Mutating a nanobody against sulfiredoxin

The target was sulfiredoxin from the willistoni subgroup: MDTVHSAGIAEIHNVPMSVIKRPIPSILDEKKVLSLIETIKQEETEDEVPPIDLLWITGSSGGNYFFSFGGCHRFEAYKRLNRETIKAKLVRSTLGDLYHYMGSSAPKHLE

The starting nanobody, numbered sequentially along the chain like the target, was: QVQLVESGGGLVQAGGSLRLSCAASGITVSTYNMGWYRQAPGKERELVAGIFGKDGIPYYADSVKGRFTISRDNAKNTVYLQMNSLKPEDTAVYYCAAGPRLSTRYTYWGQGTQVTVSS

Here is the predicted structure of the unmutated complex.
């Protein structure tokens, strides 16, 4: 559930998959990926696929960075279908938030 | 009927600058996801930059961050790509693209404008 009552209320956007960073390797269940592919291919059921969450970080010079840690099966399904964008919920985040996911591997600076 | 018309391409020396324009009709640029893509000979089309949401959130491919700036002028219904510090590898046909905010596809594409960067 997003933070619907805060000034940073997340919005749903179609984000180009090429700008999304997934720095932690995914553990994929092939049956789940194939099932999602079939759901996404059928127009009447595609809307049932929830948006993935993206951590949205604005850098020191105003750059925008998008990190995905959850939704690995959805991401993989869209990737295999060669979709240009993926429906995502942008959650305003900080470098500290990245540290919780990546530990010392997190970037120390984004511009 | 929807049209996206690119302009501003041309020949420029490495290190130079160009500003591309995408004039839109039949859609409102502030309510669509707008993007610039490019395709060099023998390569697949790739994202360069885009702008989405009513606040105009820009995003960029890693290869152009810090050199290119996307912007939009809602009054002129036009999206711009300012390209600075151009390199020969930026040589490509640049396309303007538009898609509804909630679509996983860009529905409308312009004809493209050639950018050639000589070394």
């Amino acid at each position: 559930m997003d933070t619907v009552h805060s000034a940073g209320i997340a919005e749903i956007h179609n984000v180009p998959m090429s700008v999304i960073k997934r720095p932690i390797p995914s553990i994929l269940d092939e049956k789940k990926v194939l099932s999602l592919i079939e759901t996404i291919k059928q127009e009447e059921t595609e809307d049932e696929v929830p948006p993935i969450d993206l951590l949205w970080i604005t850098g020191s010079s105003g750059g925008n960075y998008f990190f995905s840690f959850g939704g690995c099966h959805r991401f993989e399904a869209y990737k295999r279908l060669n979709r240009e964008t993926i429906k995502a919920k942008l959650v305003r985040s900080t470098l500290g938030d990245l540290y919780h996911y990546m530990g010392s591997s997190a970037p120390k600076h984004l511009e | 009927q929807v049209q996206l018309v690119e302009s501003g391409g041309g020949l420029v020396q490495a290190g130079g600058s160009l500003r591309l324009s995408c004039a839109a009709s039949g859609i409102t640029v502030s309510t669509y996801n707008m993007g610039w893509y490019r395709q060099a000979p023998g390569k697949e089309r790739e994202l360069v930059a885009g702008i989405f949401g009513k606040d105009g959130i820009p995003y960029y491919a890693d290869s152009v961050k810090g050199r290119f700036t996307i912007s939009r002028d809602n009054a002129k219904n036009t999206v711009y790509l300012q390209m600075n510090s151009l390199k020969p590898e930026d040589t490509a046909v640049y396309y303007c693209a538009a898609g509804p905010r909630l679509s996983t596809r860009y529905t409308y594409w312009g004809q493209g404008t050639q950018v050639t960067v000589s070394s």

All structures and binding outcomes here were computed, and none was measured.

1. The modeled complex suggested that F52L, in CDR2, tightened binding relative to the starting nanobody. The starting design had no reliable docked position, whereas the mutant settled with L52 against the target's H13, V15 and F66. Leucine is hydrophobic like phenylalanine but smaller and more flexible, so it may have fitted this largely nonpolar patch more easily. With no dependable earlier structure to compare, that remained an inference. This candidate became the current lead.

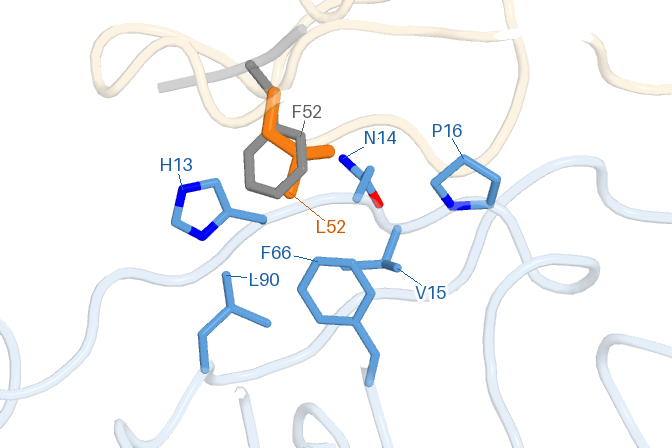
F52L near target residues H13, V15 and F66, with the old side chain in gray, the new one in orange and the target's residues in blue. Here and below, any dashes link polar atoms that lie close in one sampled model; some don't hold up in repeat predictions, and the text doesn't count them.

2. Given L52W and P58R in CDR2, plus Y106W in CDR3, the model expected greatly diminished binding. In the lead, L52 lay against the target's H13, V15 and F66, the backbone of P58 hydrogen bonded to the target's N64, and Y106 rested on the target's E84 and T85. The triple mutant could no longer be placed with confidence. An oversized ring at 52 would fit the earlier preference for leucine over phenylalanine, but losing a rigid proline or enlarging residue 106 could also have been responsible. All three mutations were dropped.

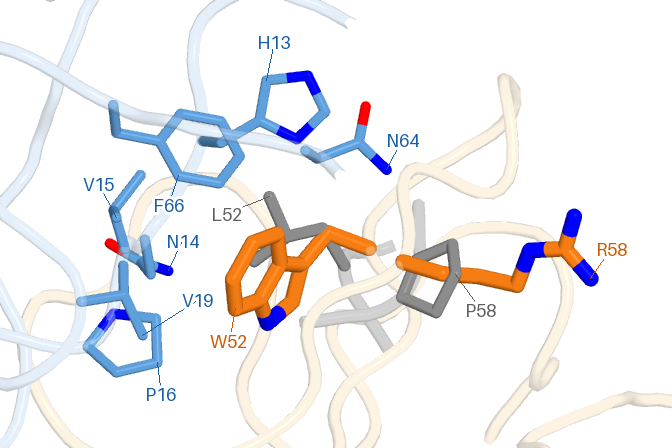
L52W and P58R, with target residues including H13, V15, N64 and F66.

3. Swapped into the current lead, T104Y in CDR3 impaired predicted binding. T104 had hydrogen bonded to the target's E46 and R83, nestled against its Y78, T85 and I86, and made backbone hydrogen bonds with its T85. With tyrosine there, the model found no trustworthy binding arrangement. Tyrosine keeps a hydroxyl but carries it at the end of a large ring, which probably could not fit where the compact threonine had sat. T104 stayed.

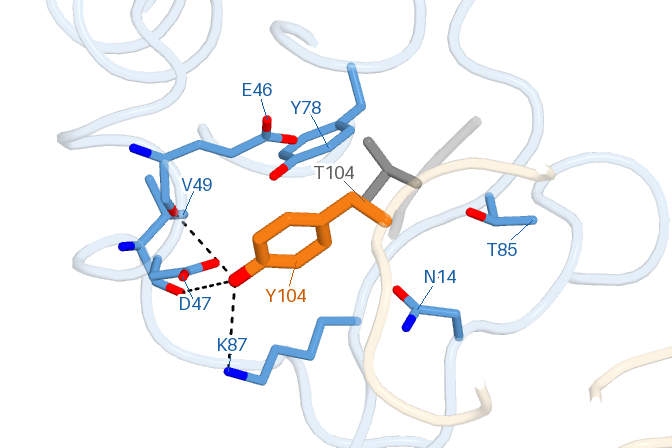
T104Y, with target residues including E46, Y78 and T85.

4. The N33D variant, mutated in CDR1, probably bound the target better. N33 had only grazed the target's N14. D33 packed against and hydrogen bonded to the target's H13 and N14, including the N14 backbone. Aspartate is about the size of asparagine, but its charged carboxylate is a stronger hydrogen bond acceptor, which plausibly suited these neighbors.

The wider interface shifted too. The binder's Y59 gained contact with the target's F66, and T104 with the target's K87. Meanwhile L52 left the target's V15, and R101 lost a salt bridge to the target's E11 and a backbone hydrogen bond to its N14. The gain may therefore have reflected this resettling as well as the local bonds. N33D was carried forward.

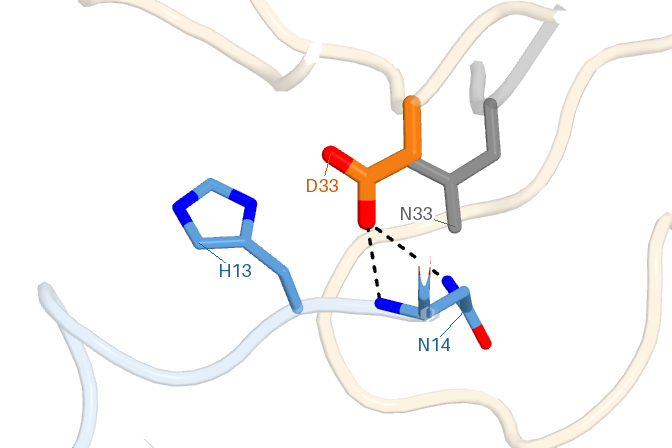
N33D beside target residues H13 and N14.

5. With G53D in CDR2 and P100R and T104S in CDR3 made together, binding would probably have been compromised. Residue 53 still only brushed the target's H13, and residue 100 kept its backbone hydrogen bond to the target's N14. S104 retained a hydrogen bond to the target's E46 and added one to R83, but it packed on Y78 and R83 where threonine had packed on E46, Y78 and K87.

Elsewhere, the binder's D55 picked up a hydrogen bond to the target's H13, while D33 lost its hold on H13 and on the N14 backbone. That loss may have outweighed the new contacts, although this candidate could not show which mutation caused it. The lead was unchanged.

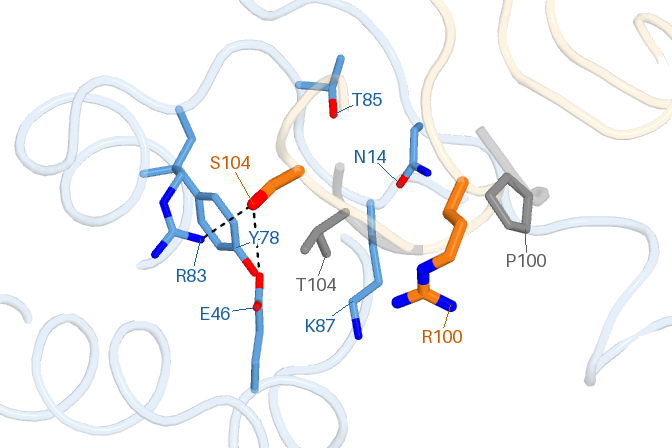
T104S and P100R, with target residues including N14, E46, Y78 and R83.

6. By the model's reckoning, the D33Y variant was a weaker binder than the current lead. The hydrogen bonds from D33 to the target's H13 and N14 disappeared, and Y33 made only glancing contact with N14. The binder's Y59 also came away from the target's F66, T104 from K87 and W109 from E84. New contacts from T104 to the target's R83 and from Y106 to E84 evidently did not compensate. A short polar side chain seemed to suit this spot better than a bulky ring, and D33 was kept.

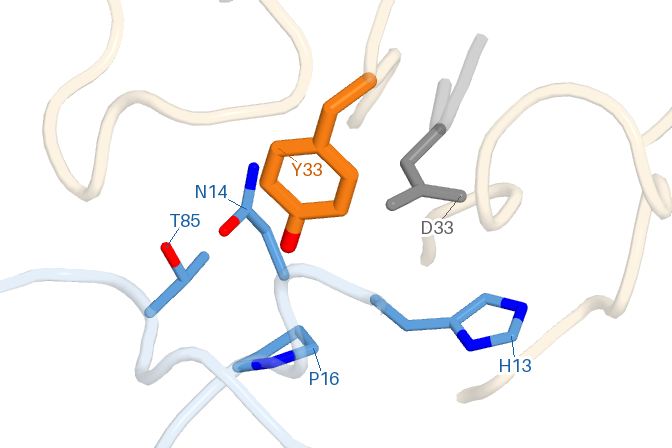
D33Y, with target residues H13, N14, P16 and T85.

7. The predicted complex indicated that G99H, in CDR3, strengthened binding over the current lead. Glycine, having no side chain, had scarcely reached the target's N14, whereas H99 lay against the target's T85. The ring probably filled unused space while remaining polar enough for its surroundings. The binder's T104 gained a hydrogen bond to the target's R83 but lost contact with K87, and D33 gave up part of its contact with the target's N14. Despite those trades, this candidate became the lead.

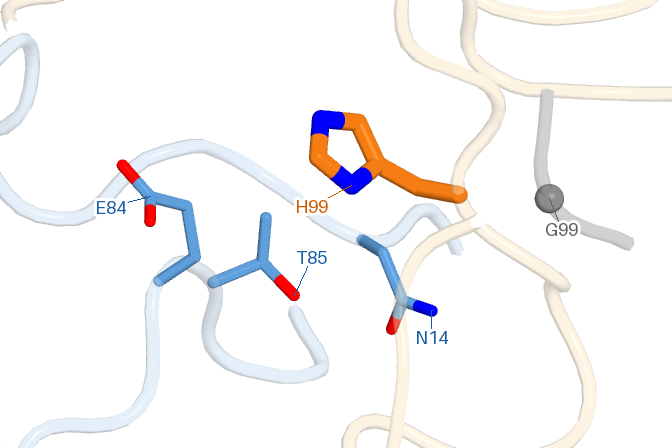
G99H, with target residues N14, E84 and T85.

8. Given G53D alone, the model expected reduced binding. Both glycine and aspartate made only marginal contact with the target's H13, so the contacts did not explain the decline. One possibility was that an extra negative charge was unwelcome near the target's acidic E11, with no new bond to offset it. The result made G53D a plausible contributor to the loss in candidate 5, and it was discarded.

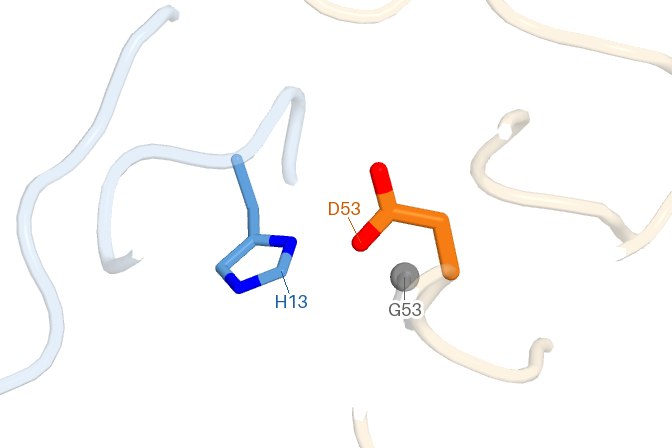
G53D beside target residue H13.

9. Put into the current lead, the reversion D33N left predicted binding about the same. N33 kept the hydrogen bond to the backbone of the target's N14 but lost aspartate's contacts with H13. The binder's K65 gained contact with the target's Y65, and R101 a backbone hydrogen bond to the target's N14, while L47 moved off the target's P16. The advantage of aspartate in candidate 4 thus appeared to depend on context, perhaps mattering less once H99 was present. D33 remained in the lead.

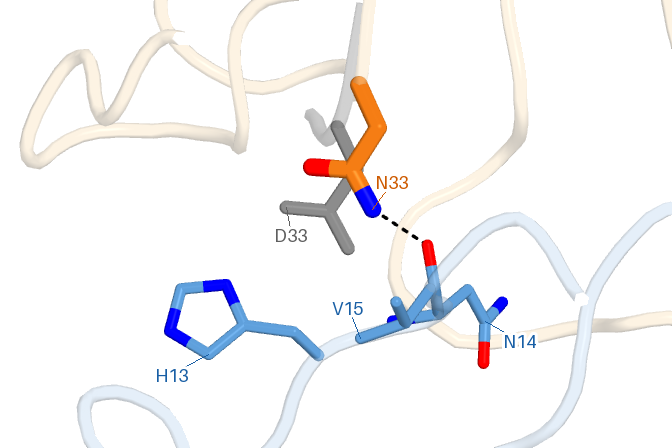
D33N, with target residues H13, N14 and V15.

10. The T104I variant probably bound about as well as the current lead. Isoleucine could not make threonine's hydrogen bonds to the target's E46 and R83, and instead packed against its N14, E46, Y78 and K87. The binder's R101 gained contact with the target's H13 and Y106 a hydrogen bond to E43, while W109 left E84. Threonine and isoleucine are both compact and branched next to the backbone. Set beside T104Y, this suggested that shape mattered more here than the hydroxyl. T104 was retained.

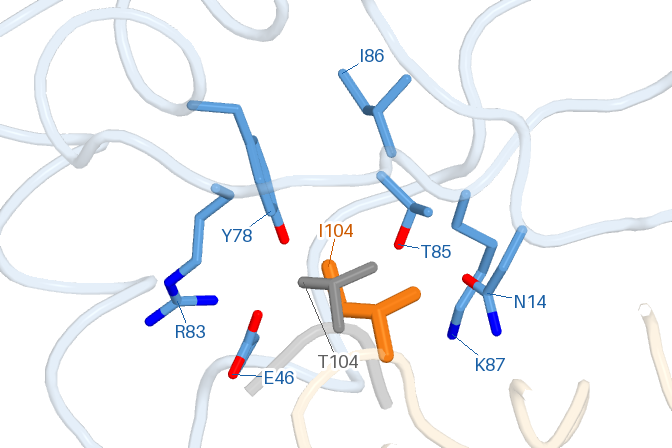
T104I, with target residues including E46, Y78, R83 and K87.

11. With R101Y in CDR3, binding would probably have been little affected. R101 had formed a salt bridge with the target's E11 in this lead, while Y101 only skimmed the target's I12 and N14. The binder's H99 gained contact with N14. Either that made up for the salt bridge or the bridge had been worth little, as is common for charge pairs exposed to water. The lead kept R101.

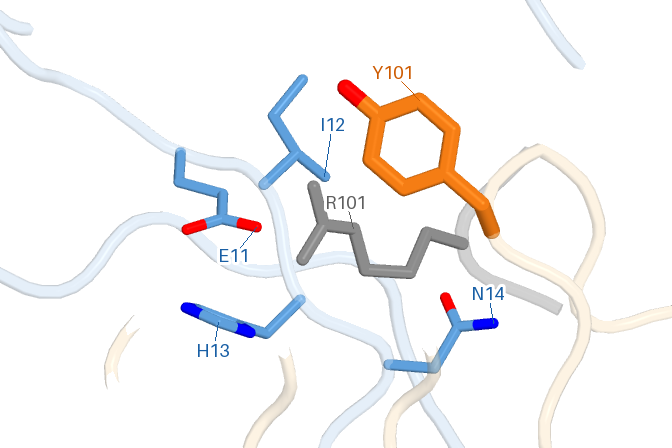
R101Y, with target residues E11, I12, H13 and N14.

12. As the model judged it, the R105H variant in CDR3 was about as good a binder as the current lead. R105 had formed a salt bridge with the target's E46 and hydrogen bonded to the backbone of I40 and K41, but it also sat near the target's positively charged R83. H105 hydrogen bonded to E46 and the backbone of I40 and E43, and lay against K41, Q42, E43, E46 and R83 of the target. The binder's T104 lost its packing on the target's T85. Broader contact and less repulsion may have balanced the lost salt bridge. The mutation was not adopted.

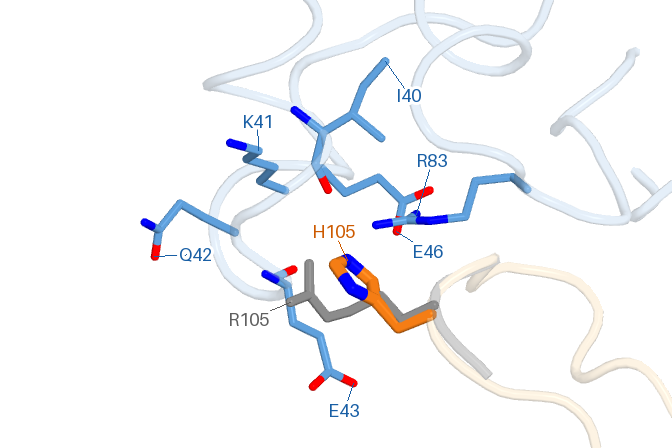
R105H, with target residues I40, K41, Q42, E43, E46 and R83.

13. The modeled complex suggested that R101M made no real difference to binding. Like tyrosine, methionine gave up the salt bridge to the target's E11 and hardly reached I12 and N14, and the binder's H99 again moved against the target's N14. Similar results from an aromatic and a flexible nonpolar side chain supported the idea that position 101 was permissive. The lead stayed as it was.

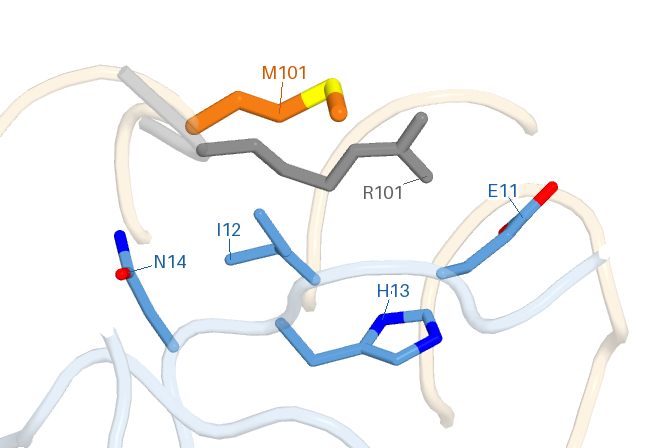
R101M, with target residues E11, I12, H13 and N14.

14. Given P100T, the model expected essentially unaltered binding. Residue 100 hydrogen bonded to the target's N14 through its backbone, and threonine preserved that bond, as arginine had in candidate 5. The binder's Y106 gained packing and a hydrogen bond with the target's E43, without a clear benefit. The loop apparently did not need proline's rigidity to make its backbone contact, but P100 was left in place.

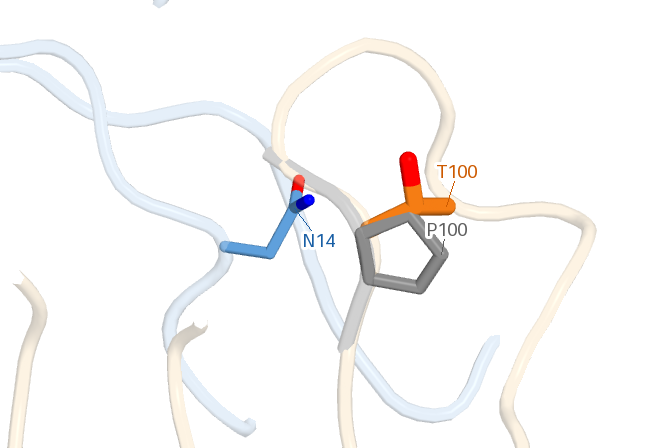
P100T beside target residue N14.

15. Introduced together into the current lead, G53F and D55S in CDR2 and L102R in CDR3 boosted predicted binding. F53 packed against the target's E11 and H13, where glycine had offered almost nothing. S55 made no lasting contact, but it removed a negative charge that had sat near the target's E11. L102 had only brushed the target's D47 and K87, whereas R102 hydrogen bonded to K87 through its own backbone.

The binder's K54 also gained a hydrogen bond to the target's S6, H99 gained contact with N14, and T104 added a backbone hydrogen bond to E46. In exchange, T104 lost its packing on the target's T85, and R105 its bond to the I40 backbone. More packing and less repulsion around E11 would fit the poor result for G53D, but no mutation was isolated, so none could take the credit alone. All three were carried forward.

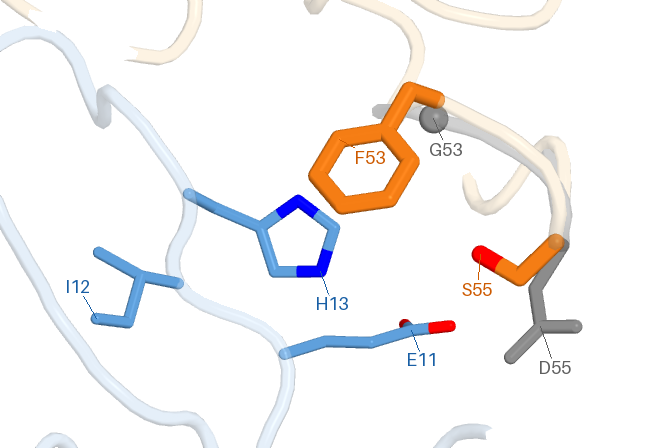
G53F and D55S, with target residues E11, I12 and H13.

16. The K54H variant, in CDR2, probably bound about as well as the current lead. K54 had hydrogen bonded to the target's S6 and formed a salt bridge with E11, while the shorter, mostly neutral histidine only grazed both. As at position 101, giving up a salt bridge to E11 cost little, suggesting that this pairing was not a main source of the predicted affinity. K54 was kept.

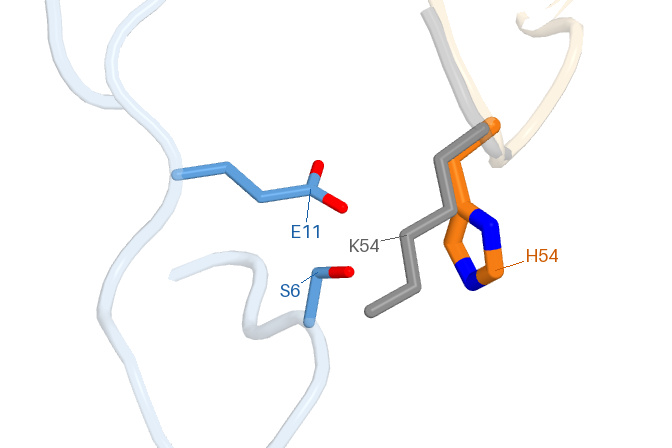
K54H, with target residues S6 and E11.

The best design overall was candidate 15, carrying N33D, F52L, G53F, D55S, G99H and L102R. It had a confidently modeled interface and was predicted to bind far better than the starting nanobody.

Its sequence was: QVQLVESGGGLVQAGGSLRLSCAASGITVSTYDMGWYRQAPGKERELVAGILFKSGIPYYADSVKGRFTISRDNAKNTVYLQMNSLKPEDTAVYYCAAHPRRSTRYTYWGQGTQVTVSS

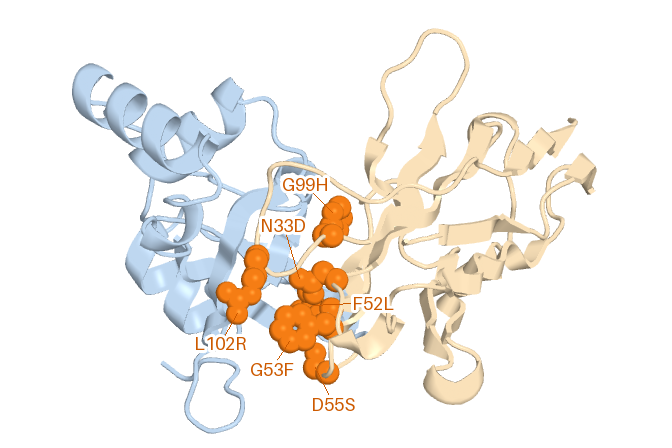
The whole final complex, with the target in pale blue, the binder in pale orange and the side chains that differed from the start as orange spheres.

Taken together, the predictions favored a binder that covered the target's strand around H13 and N14. That meant a short polar residue at binder position 33, leucine at 52, histidine at 99 reaching across to the target's T85, and backbone hydrogen bonds from CDR3 to N14. Phenylalanine at 53, serine at 55 and arginine at 102 were favored as a set. Beside the target's E46, Y78 and R83, the model favored a compact branched residue at 104, either threonine or isoleucine, and accepted arginine or histidine as the hydrogen bond donor at 105.

Other contacts supported the final model but were never tested singly. The binder's L47, I57 and Y59 together covered the target's P16, V19, W56 and F66. The framework's Y37, R45 and W109 gathered around the target's E84, and D62 paired with the target's K21.

The predictions argued against tyrosine at 33 or 104, aspartate at 53 and, less certainly, large aromatics at 52. Binder positions 54, 100 and 101 tolerated the single mutations tried, so well-fitted side chains appeared to matter more than any one salt bridge to the target's E11.